The target is a four-helix bundle copper-binding protein from Algoriphagus.

Target sequence: MTSLTPLKSDLCNALEQCIKDVQLLISTIKHGSDMKEFIAVAEHCLEACMACLDACESGRFDRGIMMADSAEACALCADQCESLDLPESRKCLASCKICLEELFHLLA

Starting minibinder sequence: SMIELAEKFLGEVEALEIDDPQLQRLSRELREALRAYRAAPEGSPEQAAAHQRSMKGFRALLKAYFIWQHEAQFKGLIPINQ

In silico complex, binder last:
């Protein structure tokens, strides 16, 4: 009898950490002027990562679409984080890169 | 750096030798943008433009690749990732 007890994948762990770091970044930059576009990108990244995590954990057949959305969103968010000089943006950059690297492990 | 990550991803996609015209075009365009970035003088407007072009190309290839992979797995052409 094979046990099917689920274990969190490295991708799921990376997505969870990225969600936390993006949330902290948003809360930090919402106090800055002229942060509207950065916040919009970060919010989209948050939404895409949350959808991807839910799809991965539930085993949905369309999780590949969620991975595409999260990869694109993480890449954009990370690129914008490189332009900010904050501890929160550096942490978020690192988390987004780890998400991208874990997604790369799923290459055919 | 994000440039290094884009170069890594592109190399991995190129190694797969995927027979898909959109992925081939996006890979070629990203390769050209990355070469322009590496050839440009440090700090130049040319380097900044090539950086933006590379990041746009990287995001486009990422999206197209994972959509391609999803469709290929759905059709049974490649194994389903776990």
């Amino acid at each position: 009898m094979t046990s099917l007890t689920p274990l969190k994948s490295d991708l799921c762990n990376a997505l969870e950490q990225c969600i936390k770091d993006v949330q902290l970044l948003i809360s930090t930059i919402k106090h800055g002027s002229d942060m509207k576009e950065f916040i919009a990108v970060a919010e989209h990244c948050l939404e895409a990562c949350m959808a991807c995590l839910d799809a991965c954990e539930s085993g949905r057949f369309d999780r590949g679409i969620m991975m595409a959305d999260s990869a694109e969103a993480c890449a954009l968010c990370a690129d914008q984080c490189e332009s900010l000089d904050l501890p929160e943006s550096r942490k978020c950059l690192a988390s987004c890169k780890i998400c991208l690297e874990e997604l790369f492990h799923l290459l055919a | 750096s994000m440039i290094e990550l884009a170069e890594k991803f592109l190399g991995e996609v190129e190694a797969l030798e995927i027979d898909d015209p959109q992925l081939q075009r996006l890979s070629r365009e990203l390769r050209e943008a990355l070469r322009a970035y590496r050839a440009a003088p440090e700090g130049s407007p040319e380097q900044a433009a090539a950086h933006q072009r590379s990041m746009k190309g990287f995001r486009a290839l990422l999206k197209a690749y994972f959509i391609w992979q999803h469709e290929a797995q759905f059709k049974g052409l490649i194994p389903i990732n776990q």

All structures here were computed rather than measured, so every effect on binding should be read as a prediction.

The first trial made two mutations in the binder's third helix, K to E at position 63 and F to L at position 66. The pair was strongly disfavored by the calculation. Binder K63 had formed a salt bridge with target E72, and glutamate put a like charge there instead. Binder F66 had lain against target M67, A68, A71 and L103, whereas the smaller leucine reached only A68. Repulsion and lost packing may both have contributed, and the starting sequence remained the working design.

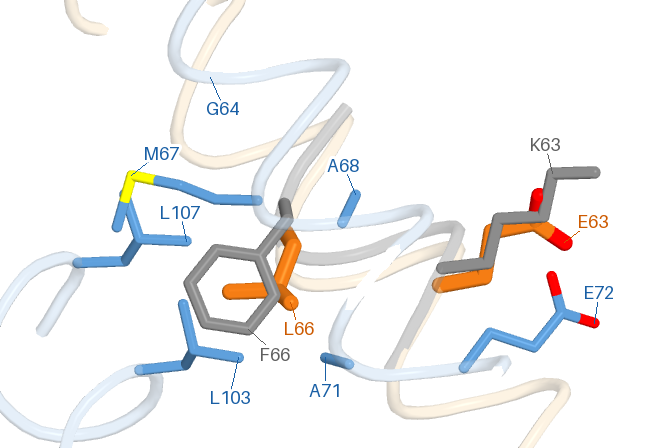
Binder mutations F to L at position 66 and K to E at position 63, with old side chains in gray, new ones in orange, and target residues including M67, A68, A71, E72 and L103 in blue. In every panel, a dashed line is a polar contact in that particular model; a bond that most other predictions lack is treated as absent in the text.

The second trial, L to F at position 5 in the first helix, was expected to reduce affinity. Leucine had touched target K97, L100 and F104; phenylalanine kept K97 and L100 but traded F104 for E101. Binder F58 also lost its contact with target F104, suggesting that the bulkier ring disturbed the packing around it.

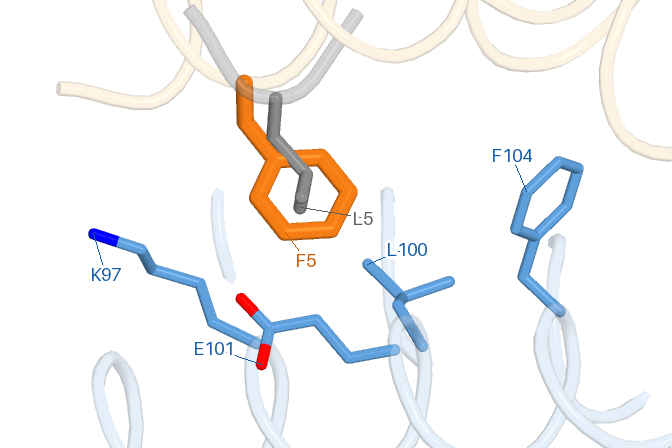
L to F at binder position 5, with target K97, L100, E101 and F104.

Next came G to A at position 57 in the third helix, which was predicted to be beneficial. Neither residue made a steady contact with the target, although binder F66 gained one with target L107. Alanine favors a helix more than flexible glycine does, so it may have steadied this stretch of the binding surface. A57 became part of the working design.

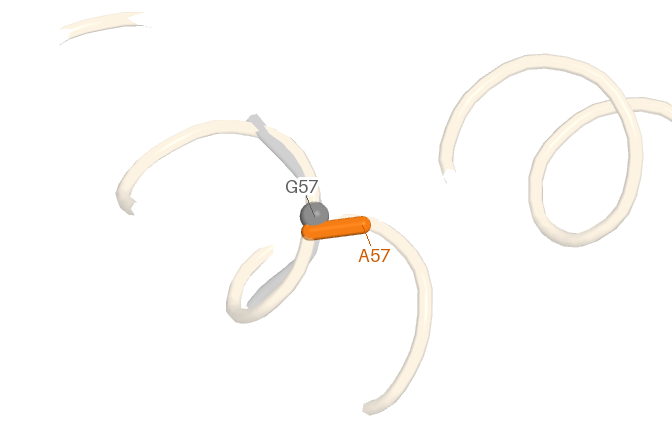
G to A at binder position 57, with no target residue near enough to be drawn.

Changing F to L at position 9 in the first helix was expected to reduce affinity sharply. The phenylalanine had spanned target F104 and L107, while leucine reached only F104, and binder L62 slipped away from target L100. Hydrophobic character alone was apparently insufficient, perhaps because a flat ring fits better against target F104.

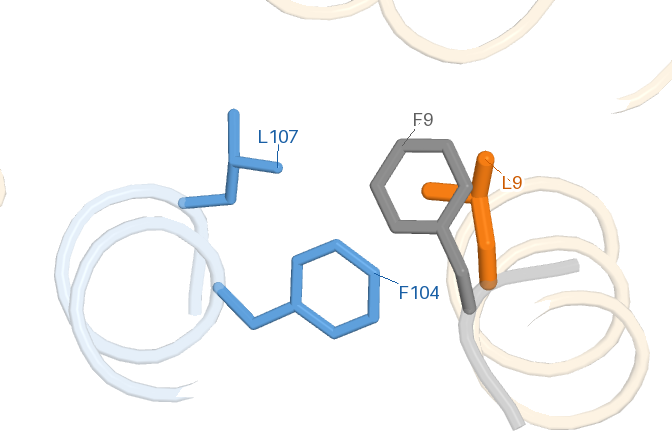
F to L at binder position 9, beside target F104 and L107.

The fifth trial combined F to I at position 58 with Y to I at position 65, both in the third helix, and was predicted to be roughly neutral. Binder position 58 lost its contacts with target A75 and F104. Position 65 still touched target L107 but, lacking a hydroxyl, no longer hydrogen-bonded to the backbone of target A108. The contacts do not explain why these losses cost so little. Neither mutation was carried forward.

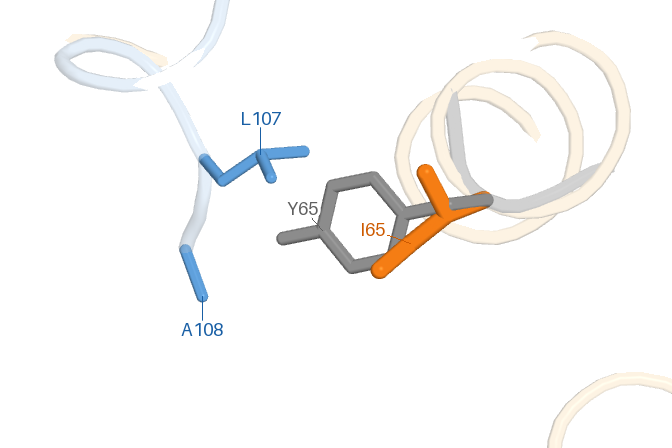
Y to I at binder position 65, near target L107 and A108.

L to Q at position 5 was then paired with M to Y at position 55, and the calculation strongly disfavored the result. In the working design, binder L5 rested against target K97, L100, E101 and F104, and binder M55, in the third helix, against target D79. The variant could not be placed reliably on the target, so its contacts are unknown. A polar amide in a largely hydrophobic spot, a bulky ring at position 55, or both could have been responsible.

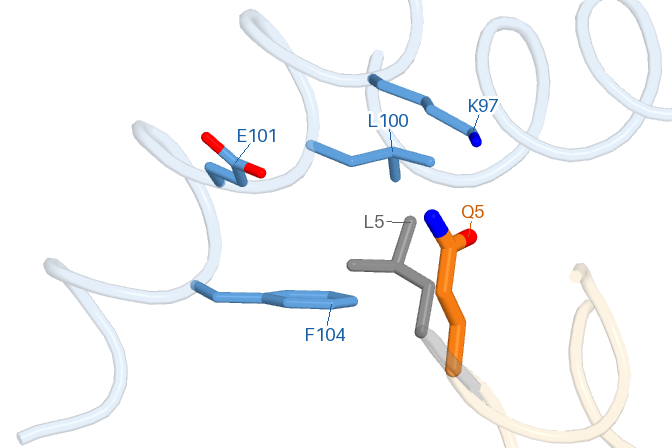
L to Q at binder position 5, shown with target K97, L100, E101 and F104.

A single mutation at the same site, L to R at position 5, was predicted to be highly deleterious. Arginine formed a salt bridge with target E101 and still touched F104, but gave up K97 and L100. As in the second trial, binder F58 lost target F104. The site seems to suit a compact hydrophobic side chain, and a new charge pair did not compensate for removing it.

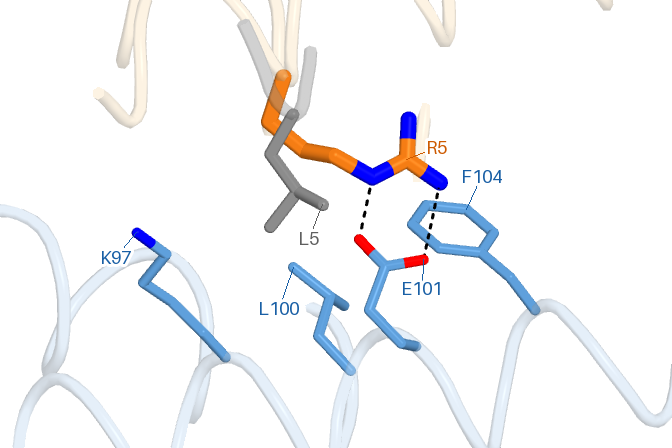
L to R at binder position 5, among target K97, L100, E101 and F104.

In the eighth trial, K to R at position 63 was strongly disfavored by the calculation. Arginine kept the salt bridge to target E72 and added one to D69, so the local contacts do not explain the result. Elsewhere, binder Y65 and N81 lost their hydrogen bonds to the backbone of target A108 and L106, respectively. The larger charged group may have shifted how the binder sat.

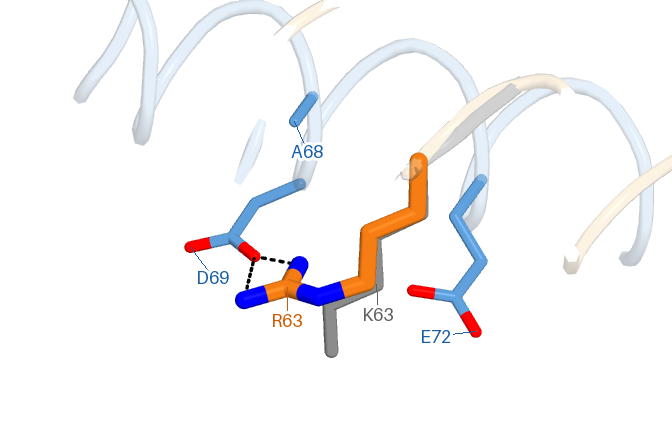
K to R at binder position 63, with target A68, D69 and E72.

A large drop in affinity was expected from F to K at position 9. Lysine stayed against target F104 and formed a salt bridge with E101, but no longer reached L107. Binder L5 also lost target F104, and binder F58 lost target A75. A flexible, charged chain probably could not support this hydrophobic cluster as the ring had.

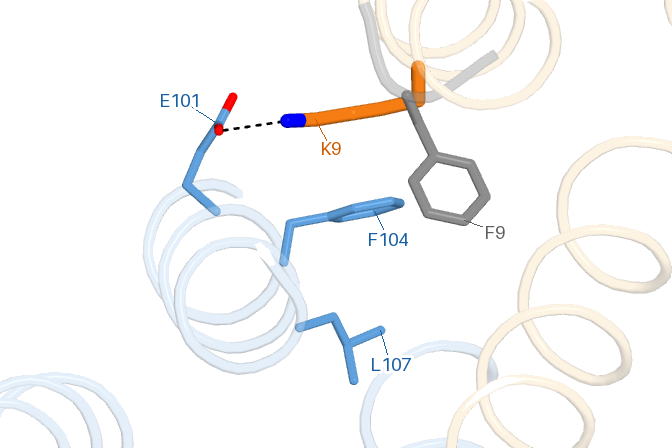
F to K at binder position 9, with target E101, F104 and L107.

The tenth trial, F to W at position 9, was predicted to be strongly deleterious. Tryptophan touched target F104 but not L107, and contacts loosened along the binder's third helix: L62 lost target L100, Y65 its hydrogen bond to target A108, and H70 its contact with target I65. The size of the ring therefore seemed to matter, in addition to its aromatic character.

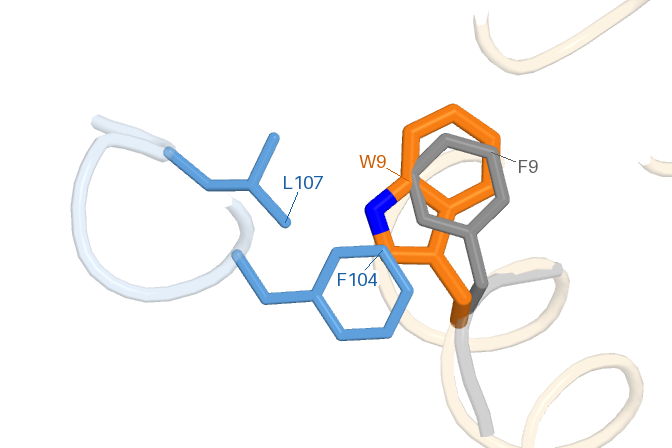
F to W at binder position 9, next to target F104 and L107.

With Q to N at position 69 in the third helix, affinity was expected to fall substantially. Glutamine had hydrogen-bonded to the backbone of target L106, whereas asparagine simply leaned on target L107. Asparagine carries the same amide on a chain one carbon shorter, which probably left that backbone out of reach.

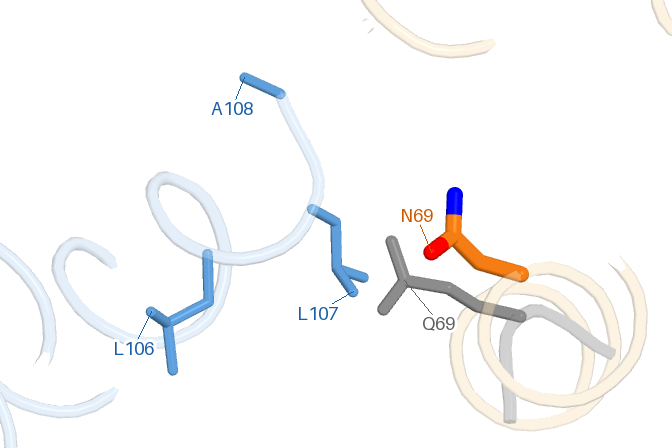
Q to N at binder position 69, with target L106, L107 and A108.

Q to W at position 69 followed, and it was heavily disfavored by the calculation. Tryptophan likewise exchanged the hydrogen bond to target L106 for contact with L107, while binder Y65 lost its bond to target A108. Together, the two substitutions suggest that this position needs a polar group at the proper distance, which extra hydrophobic surface does not replace.

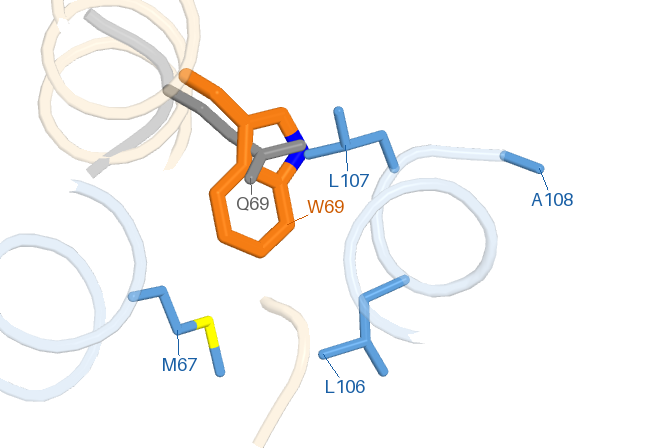
Q to W at binder position 69, with target M67, L106, L107 and A108.

The thirteenth trial, L to Y at position 16 in the first helix, was predicted to be about neutral. Leucine had only grazed target A108. The longer tyrosine settled against it, and binder Q69 gained contacts with target L107 and A108. Extra packing at the very end of the target chain appeared to be worth little, and the working design kept L16.

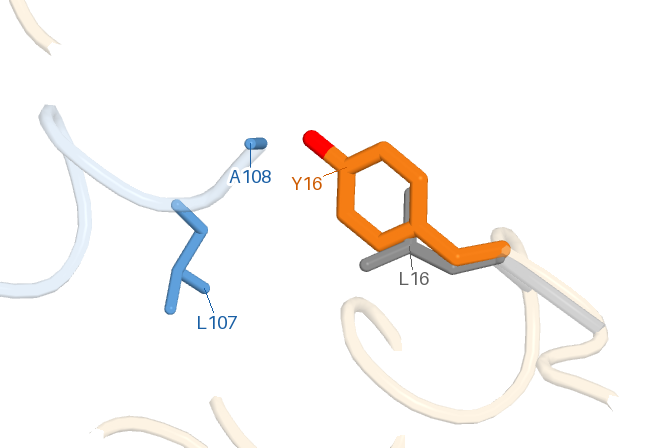
L to Y at binder position 16, near target L107 and A108.

Mutating L to W at position 62 in the third helix was expected to reduce affinity greatly. Leucine had nestled among target A71, L100 and F104, in the middle of the hydrophobic surface. No dependable binding arrangement emerged with tryptophan, plausibly because its double ring was too large for that space.

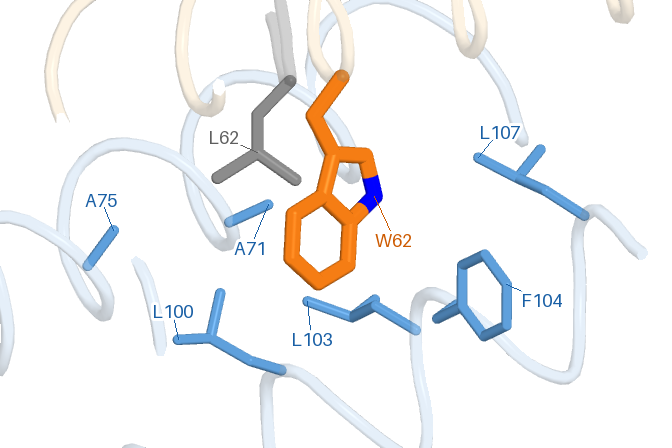
L to W at binder position 62, with target residues including A71, L100 and F104.

The fifteenth trial joined H to K at position 51 with F to Y at position 66, both in the third helix. This pair was favored by the calculation. Histidine had only brushed target D79 and E82, while the longer, positively charged lysine formed a salt bridge with E82. Tyrosine preserved the ring's contacts with target A68, A71, L103 and L107, added M67, and hydrogen-bonded to the backbone of L103 and F104. Either mutation, or both, may have supplied the gain, which came even though binder F9 lost target L107 and binder L62 lost target F104. Both entered the working design.

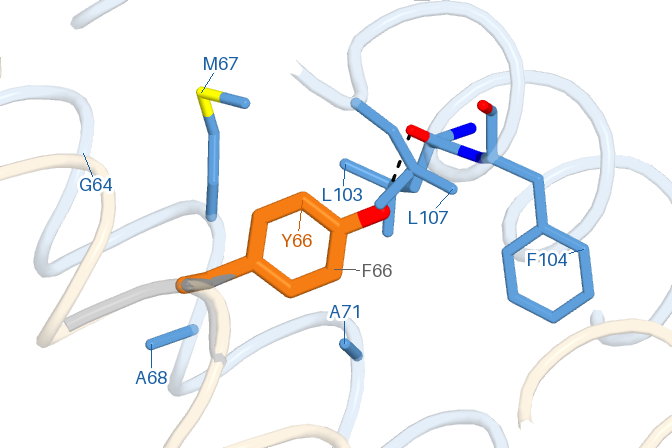
F to Y at binder position 66, with target residues including M67, A68, A71, L103, F104 and L107.

On that background, F to G at position 9 was predicted to be severely deleterious. The ring had rested on target F104, which glycine scarcely reached, and binder Q69 and N81 lost hydrogen bonds to the backbone of target A108 and L106, respectively. Removing the side chain probably left a gap and may also have loosened the first helix.

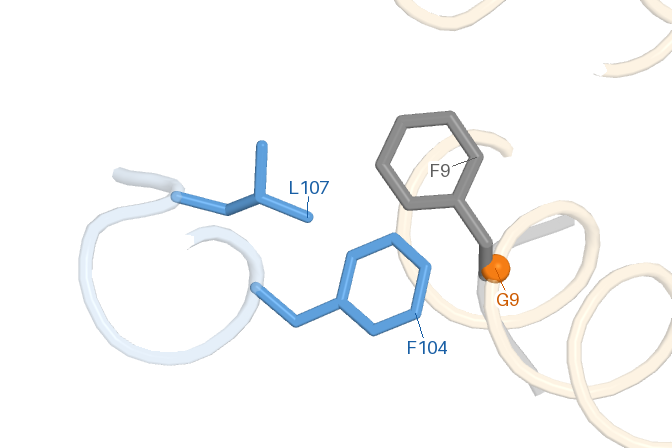
F to G at binder position 9, with target F104 and L107.

L to K at position 62 was strongly disfavored by the calculation. The working design's leucine touched target A71 and L100, but the lysine variant had no trustworthy placement on the target. A likely reason is the cost of burying a charge against nonpolar side chains.

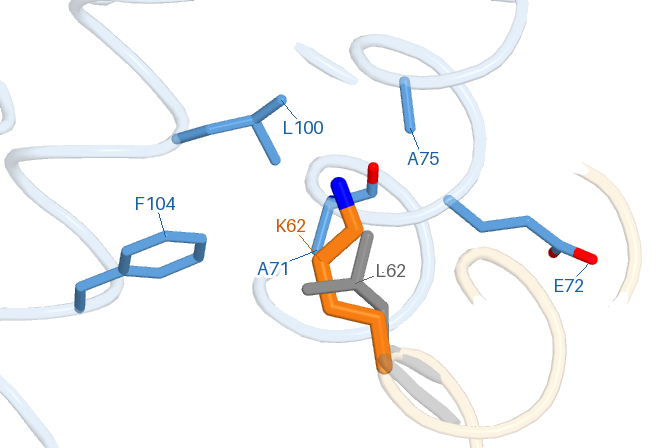
L to K at binder position 62, with the variant laid onto the earlier design's pose beside target A71, E72, A75, L100 and F104.

The best design overall came from the fifteenth trial and carried H to K at position 51, G to A at position 57 and F to Y at position 66. Together, these mutations were expected to enhance affinity greatly over the start, and the interface was modeled with confidence.

Final sequence: SMIELAEKFLGEVEALEIDDPQLQRLSRELREALRAYRAAPEGSPEQAAAKQRSMKAFRALLKAYYIWQHEAQFKGLIPINQ

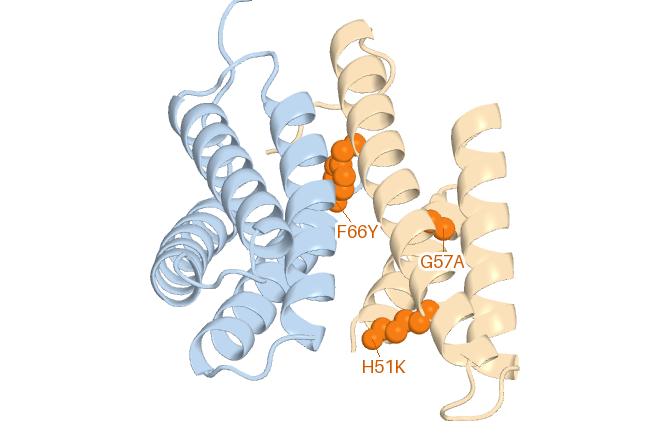
The whole final complex, with the target in pale blue, the binder in pale orange and the side chains that differ from the start as orange spheres.

Against this target, the predictions favor a closely fitted hydrophobic center, in which binder L5, F9 and L62 cover target A71, L100 and F104. Positions 5 and 62 did best with compact leucine, ahead of larger or charged side chains. Position 9 preferred phenylalanine to smaller, larger and charged replacements alike. At position 66, the favored design had a tyrosine, with its ring on the patch around target A68 and L103 and its hydroxyl bonded to the target backbone.

Around that center, the predictions favor polar side chains of suitable reach: binder K63 facing target E72, binder Q69 meeting the backbone at target L106, and binder K51 facing target E82, although K51 and Y66 were only tested together. Alanine was preferred to glycine at binder position 57, without touching the target. Position 16 and the pair at 58 and 65 tolerated the replacements tried. The changes to avoid are crowding or hollowing out the hydrophobic center, trading its packing for a salt bridge, altering the reach of positions 63 and 69, and probably placing a negative charge beside target E72.